Designing a minibinder against HupH

The target was the hydrogenase expression protein HupH from Hyphomicrobiales.

Target sequence: MAPPFGAGRVQSVKVLLLNGNTTRAVTDRMVAAVRQDCLPDVQIVGVTAAFGEPYVASRAAAAVATHAALDAVRTEVAQGQQAGEAPSDVCFYACFGEPGIDAIRAEMPFPVVGMAEGAILTALQMGERFSILTVGEAWPGMLRDHLRRLDLMGRCAGIGVVPGAALSLAGDRAEGARAVLEAATRALEAQAPDVLIVAGAALAGYGRDLAGRLPVPVVDSLFAGFEQSLALGRLARGMRG

Starting binder sequence: SFLEELREYLRRFAATENPTKAQMGNVEGMLFLAAWFLREAPDPDSEESRELREVVERLEAQLERAEEEAAR

This is the structural model for those sequences.
Amino acid sequence: MAPPFGAGRVQSVKVLLLNGNTTRAVTDRMVAAVRQDCLPDVQIVGVTAAFGEPYVASRAAAAVATHAALDAVRTEVAQGQQAGEAPSDVCFYACFGEPGIDAIRAEMPFPVVGMAEGAILTALQMGERFSILTVGEAWPGMLRDHLRRLDLMGRCAGIGVVPGAALSLAGDRAEGARAVLEAATRALEAQAPDVLIVAGAALAGYGRDLAGRLPVPVVDSLFAGFEQSLALGRLARGMRG
Amino acid sequence: SFLEELREYLRRFAATENPTKAQMGNVEGMLFLAAWFLREAPDPDSEESRELREVVERLEAQLERAEEEAAR
């Protein structure tokens, strides 16, 4: 008989890490980043969209990514079944804004955690209102649409943007962290949130670099979403019995 | 490789007359990814990192020009 929910040791999980961008190197970097923080027996399978844009940064690219992400998950599940692999316990859709997540959830036998959704839900357990710090001028509008769809605009204190040029010209991590810290400080002063979310793969890791340096908790969306995927994967496995 | 993908993207963008806001946004996305690769590079002084910086610099210049033209 399977142990009751929450009664035994933490069980290992198999996570399907889904990248809606077509750039495999981004998938590999995200897998490597989250690998550092998890137990050796956690399995992570990186999956990359076969078509669309190398980076989803427009509404048109997001529309294509809706189909491409579903196709990528379908293909991976079919290939794993043919190879006799154990099924995944959870999908982490590691693309901030998670275009098409509802379609994937409707088809897949495992839960799906969105990167933006996971970060937001984490932040809501830490305070009343959150701000999002993102990169790229197109993202604030798309993120507001996402928040309206989730019915969470009332919990958002605002969205700040890190200048992309500052990150592109940063010669090392310390220069990058300074640029993010400056943008975060401006957002905090203007918006007065209880929690700051550092959004997406482009800013992955900076949330941890900023920890303790700002007057509010900082949620790094890559790591927060992955940790929620581990927790939900364990819970879902127990529910299936 | 990411460098090969970025070079191809530079070539395609350079050939694009009057790029749309979506196309310019996609270039910004590529620049964000390139910054992430440079920041996480095991050897920031490697030939690959140097080449990546050079491609980034050209792509930024092309994007700036396109944004100025679109603002007119």
């Amino acid at each position: 008989m399977a142990p009751p929910f929450g009664a035994g040791r933490v069980q290992s999980v198999k996570v399907l890490l889904l990248n809606g961008n077509t750039t495999r190197a981004v998938t590999d970097r995200m897998v490597a980043a989250v690998r550092q923080d998890c137990l050796p027996d956690v399995q992570i399978v990186g999956v990359t969209a076969a078509f669309g844009e190398p980076y989803v940064a427009s509404r048109a690219a997001a529309a294509v990514a809706t189909h491409a992400a579903l196709d990528a998950v379908r293909t991976e599940v079919a290939q794993g079944q043919q190879a006799g692999e154990a099924p995944s316990d959870v999908c982490f859709y590691a693309c901030f804004g998670e275009p098409g997540i509802d379609a994937i959830r409707a088809e897949m036998p495992f839960p799906v955690v969105g990167m933006a959704e996971g970060a937001i839900l984490t932040a809501l357990q830490m305070g009343e209102r959150f701000s999002i710090l993102t990169v790229g001028e197109a993202w604030p509008g798309m993120l507001r649409d996402h928040l309206r769809r989730l019915d969470l605009m009332g919990r958002c204190a605002g969205i700040g943007v890190v200048p992309g040029a500052a990150l592109s010209l940063a010669g090392d991590r310390a220069e990058g962290a300074r640029a993010v810290l400056e943008a975060a400080t401006r957002a905090l002063e203007a918006q007065a949130p209880d929690v700051l979310i550092v959004a997406g793969a482009a800013l992955a890791g900076y949330g941890r670099d900023l920890a303790g340096r700002l007057p509010v908790p900082v949620v790094d969306s890559l790591f927060a979403g992955f940790e929620q995927s581990l927790a939900l994967g364990r819970l879902a496995r127990g529910m299936r019995g | 490789s990411f460098l090969e993908e970025l070079r191809e993207y530079l070539r395609r963008f350079a050939a694009t007359e009057n790029p749309t806001k979506a196309q310019m946004g996609n270039v910004e996305g590529m620049l964000f990814l390139a910054a992430w690769f440079l920041r996480e590079a095991p050897d920031p002084d490697s030939e690959e990192s140097r080449e990546l910086r050079e491609v980034v610099e050209r792509l930024e210049a092309q994007l700036e020009r396109a944004e100025e033209e679109a603002a007119r």

All structures and outcomes described here were predicted by computation, and none was tested in an experiment.

The first step, L31I in the binder's second helix, performed about as well in silico as the starting design. The leucine had only grazed target S168, and the isoleucine made no stable contact, while binder F32 lost touch with target Y55. The mutation was not kept.

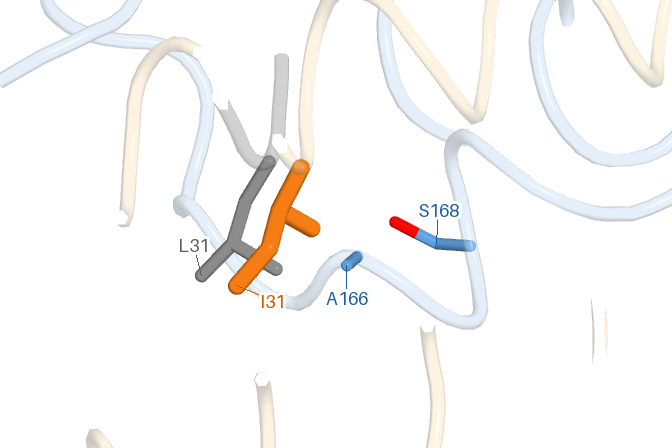
Binder mutation L31I near target A166 and S168, with the old side chain in gray, the new one in orange and target residues in blue. The close-ups each come from a single predicted structure, whose polar contacts are dashed; a bond that most other predictions lack is treated as absent in the text.

E28T, also in the second helix, came out level with the start and was set aside. The glutamate had brushed target G136 and E137, whereas the threonine rested against V135 and G164. The binder shifted on the target, gaining some contacts and losing others, apparently in an even trade.

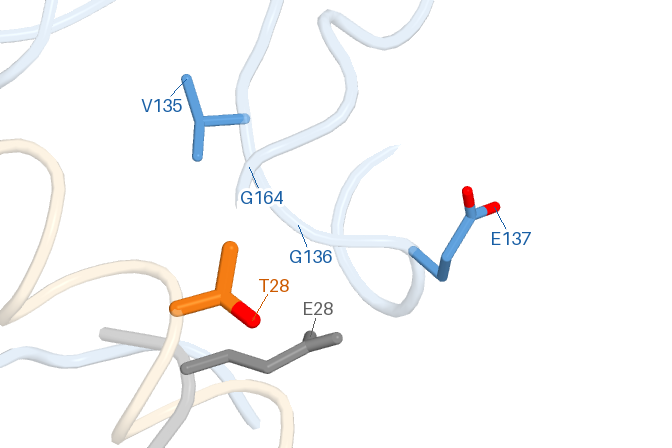
Binder mutation E28T with target V135, G136, E137 and G164.

In the third helix, E60D made little predicted difference and was not retained. The glutamate had formed a hydrogen bond with target S168, while the shorter aspartate only skimmed target L169. That bond therefore seemed to contribute little.

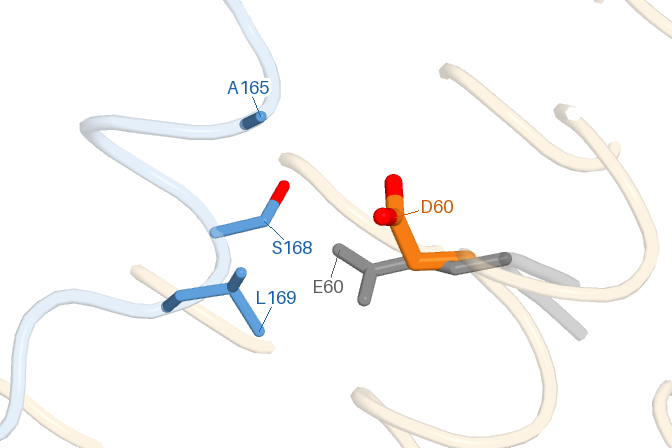
Binder mutation E60D with target A165, S168 and L169.

G29Y, in the second helix, roughly matched the starting design. The glycine had scarcely reached target Y55 and A57. The tyrosine lay against target Y55, V135 and W139 and hydrogen-bonded to W139 and the V135 backbone. However, binder F32 and W36 each gave up some of their old contacts, which may have offset the gain. The glycine stayed.

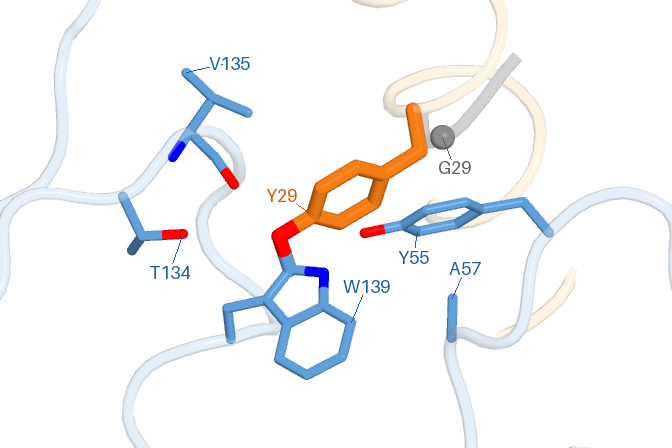
Binder mutation G29Y with target Y55, A57, T134, V135 and W139.

With F32N, in the same helix, computed performance was essentially unchanged. The phenylalanine had spread across target Y55, V135, G136 and G164, and the small, polar asparagine held only V135. Despite its broad contact, the ring appeared dispensable. The start remained the best design so far.

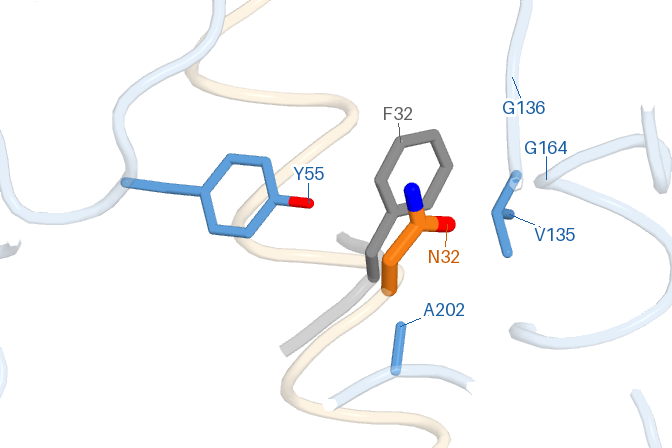
Binder mutation F32N with target Y55, V135, G136, G164 and A202.

L33Y, at the next position, outperformed the start by a wide margin in silico. The tyrosine preserved the leucine's contacts with target V26 and Y55 and added a hydrogen bond to target N21. The binder's first helix also engaged further: F2 met target A25, and E5 hydrogen-bonded to the backbone of target R24 and A25. Tyrosine probably suited this site because it offered a ring to the nonpolar side chains and a hydroxyl to the nearby amide. The mutation was carried forward.

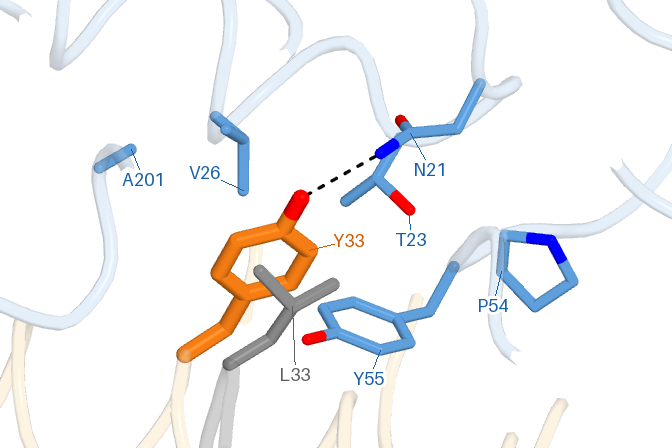
Binder mutation L33Y with target N21, T23, V26, P54, Y55 and A201.

Adding N26E, earlier in the second helix, gave a design that outperformed L33Y alone in the predictions. The asparagine had hydrogen-bonded to target E53. The glutamate instead lay along target E53 and P54, and binder F32 gained a contact with target L167. The extra packing may have helped, but two negative charges now sat close together, so the contacts did not fully explain the gain. N26E/L33Y became the best design so far and the basis for further mutation.

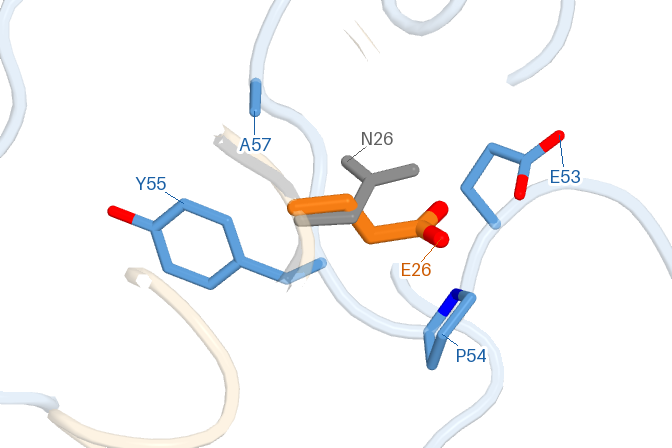
Binder mutation N26E with target E53, P54, Y55 and A57.

M30H, in the binder's second helix, greatly underperformed that design in silico and was discarded. Histidine touched target P54, as methionine had, but binder E5 lost its contact with target T23 and its bonds to the R24 and A25 backbone. New contacts from the third helix did not compensate. A rigid, polar ring may have fitted this loop less well than a flexible, nonpolar chain.

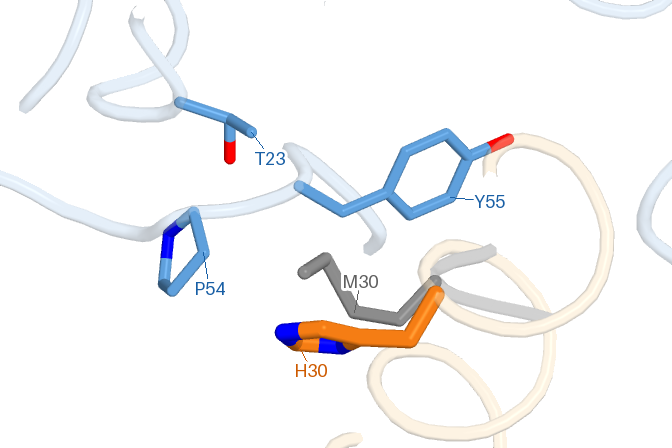
Binder mutation M30H with target T23, P54 and Y55.

E40D, toward the end of the second helix, was on a par with the best design so far and was not adopted. Both acids formed a salt bridge with target R173, suggesting that this pairing tolerated a shorter side chain.

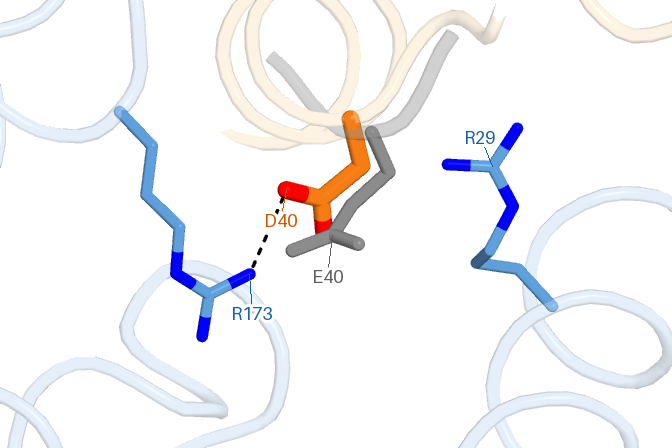
Binder mutation E40D with target R29 and R173.

The charge reversal E60R, in the third helix, left the prediction about where it was. The glutamate now only grazed target L169, and the arginine was similarly remote from S168 and A170. Elsewhere, binder E40 gained a salt bridge with target R29, while binder E26 and R39 each lost an interaction. Position 60 looked peripheral, and the glutamate was retained.

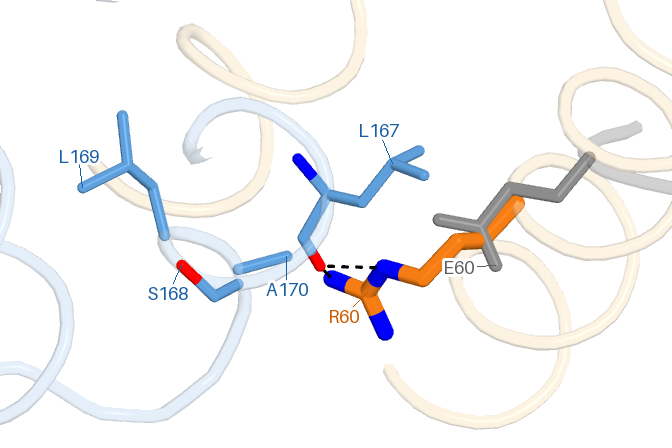
Binder mutation E60R with target L167, S168, L169 and A170.

A34W, in the second helix, underperformed heavily in silico and was dropped. The alanine had made only glancing contact with target L169. The tryptophan pressed against target T23, the binder shifted, and its E5 lost the bonds to the backbone of target R24 and A25. Although other contacts formed, the bulky ring seemed to have pushed the binder out of a more favorable position.

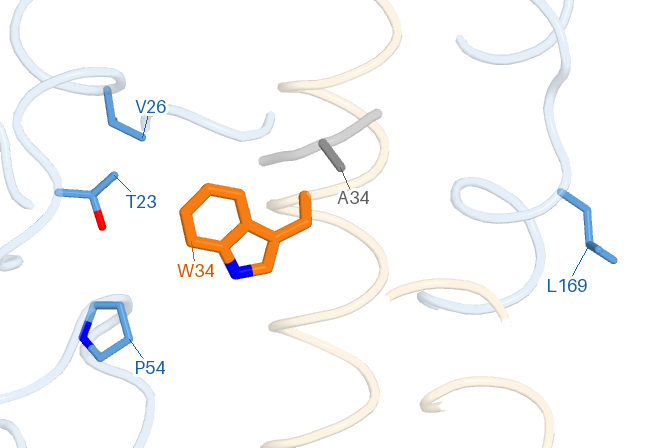
Binder mutation A34W with target T23, V26, P54 and L169.

The L31F variant underperformed the best design so far in silico, so leucine stayed. In this background binder L31 sat against target L169, whereas phenylalanine found no lasting partner. Losing that nonpolar contact was the likely cost. The neutral result for L31I fitted this reading, since the starting design had no such contact to lose.

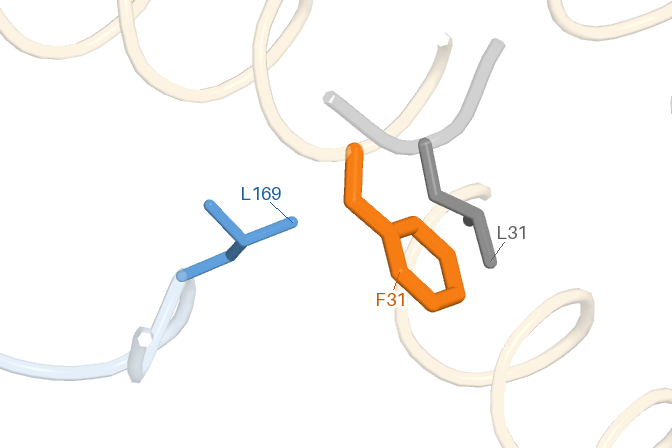
Binder mutation L31F with target L169.

F32M performed much like the best design so far and was not carried forward. The phenylalanine had contacted target V135, G164, L167 and A202. Methionine kept V135 and A202 and picked up Y55. Together with F32N, this suggested that binder position 32 accepted quite different side chains.

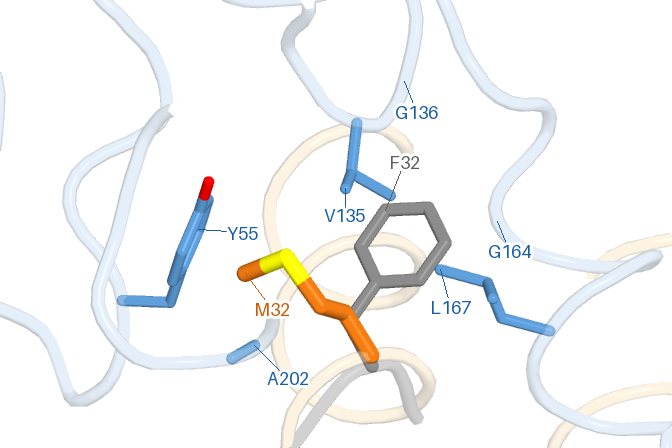
Binder mutation F32M with target Y55, V135, G136, G164, L167 and A202.

With F37Y, in the second helix, the design underperformed by a large margin in silico. The phenylalanine had nestled against A25, V26 and R29 on a target helix. The tyrosine gained a hydrogen bond to the A25 backbone but lost V26. Accommodating the hydroxyl may have drawn the ring off its nonpolar seat, and a hydrogen bond does not always repay the cost of removing a polar group from water. The mutation was rejected.

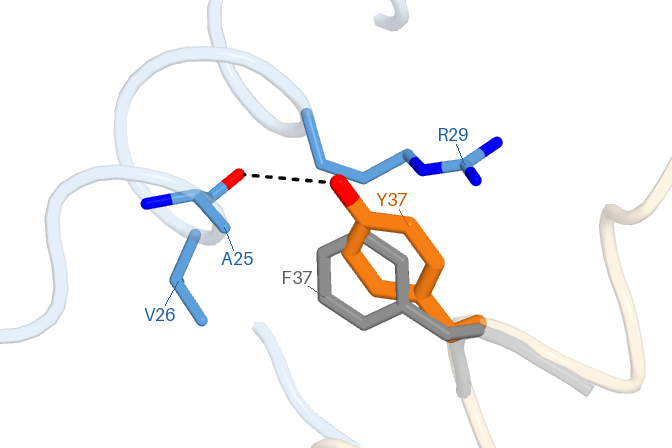
Binder mutation F37Y with target A25, V26 and R29.

A22G, near the start of the second helix, had no appreciable predicted effect and was left out. Alanine and glycine both lay at the fringe of target S58 and A57, so removing the methyl group changed little at the interface.

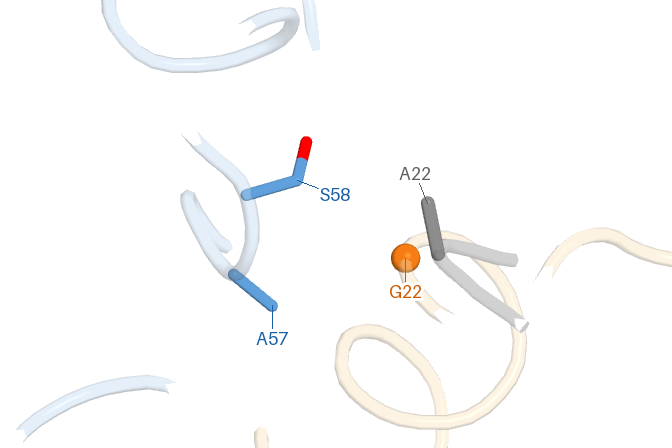
Binder mutation A22G with target A57 and S58.

M30G strongly underperformed in silico and was not kept. The binder's methionine had covered target P54, while glycine only brushed Y55, and binder E5 again lost its hold on target T23, R24 and A25. Glycine also tends to destabilize helices. Taken with M30H, the result suggested that methionine's fit against P54 helped to seat the first helix as well.

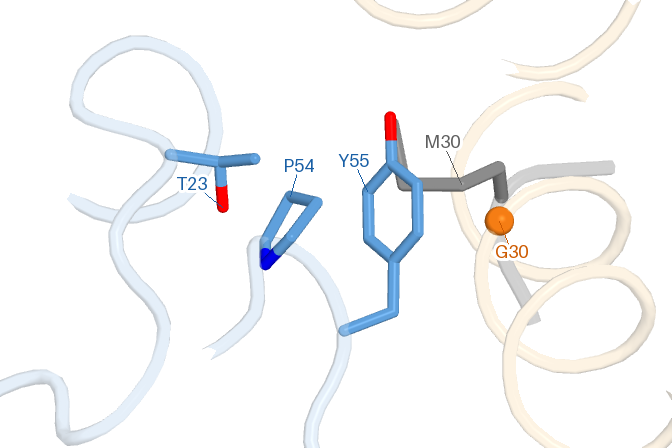
Binder mutation M30G with target T23, P54 and Y55.

Y33E underperformed the best design so far by a wide computed margin and was discarded. Glutamate still reached target V26 and Y55, but the hydrogen bond to N21 disappeared, as did the bonds from binder E5 to the target backbone. A charged carboxylate was probably a poor substitute for an aromatic ring in this partly nonpolar site.

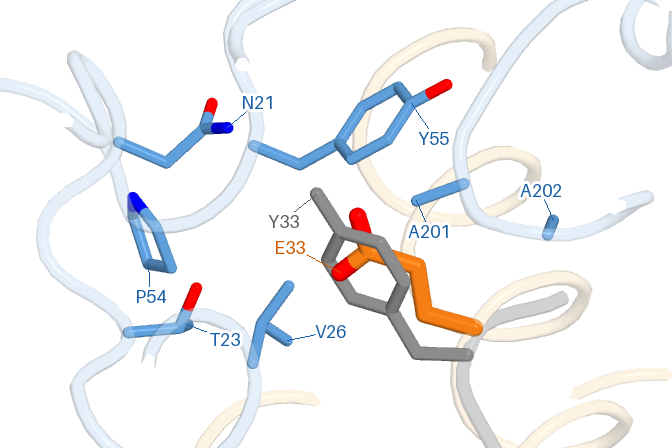
Binder mutation Y33E with target N21, T23, V26, P54, Y55, A201 and A202.

The best design overall was N26E/L33Y, which far outperformed the start in silico and had a confidently predicted interface.

Final binder sequence: SFLEELREYLRRFAATENPTKAQMGEVEGMLFYAAWFLREAPDPDSEESRELREVVERLEAQLERAEEEAAR

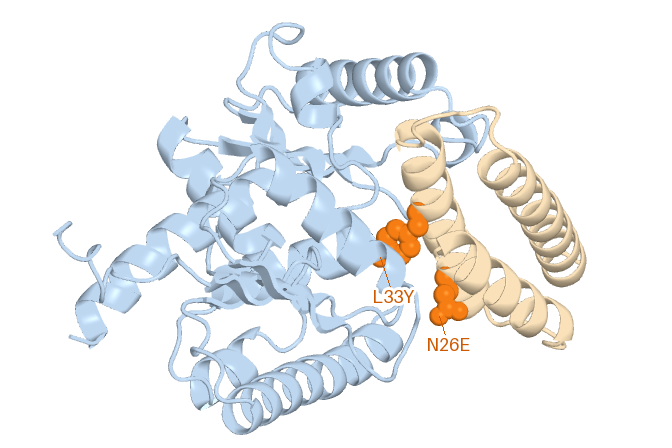
The final complex, with the target in pale blue, the binder in pale orange and the N26E/L33Y side chains as orange spheres.

For this target, the predictions favored an interface carried by the binder's second helix, above all by positions 30, 33 and 37. They preferred methionine at 30 against target P54, tyrosine at 33 to span target V26, Y55 and N21, and phenylalanine at 37 against target A25, V26 and R29. Leucine at 31 beside target L169 and glutamate at 26 beside target E53 and P54 were also favored, the latter for unclear reasons.

Binder W36, against target R29, M30, A201 and A204, and binder R39, against target R173 and Y206, made extensive contacts, but neither was mutated. Nor was binder E5, whose bonds to the target backbone appeared with the largest gain and vanished in most of the large losses, so its importance remained an inference. Either acid served at binder position 40 opposite target R173, and positions 22, 28, 29, 32 and 60 tolerated the substitutions tried.

The predictions argued against histidine or glycine at binder position 30, phenylalanine at 31, an acid at 33, a bulky ring at 34 and an added hydroxyl at 37. They favored preserving the nonpolar fit around target V26 and P54, and adding a hydrogen bond where that fit survived.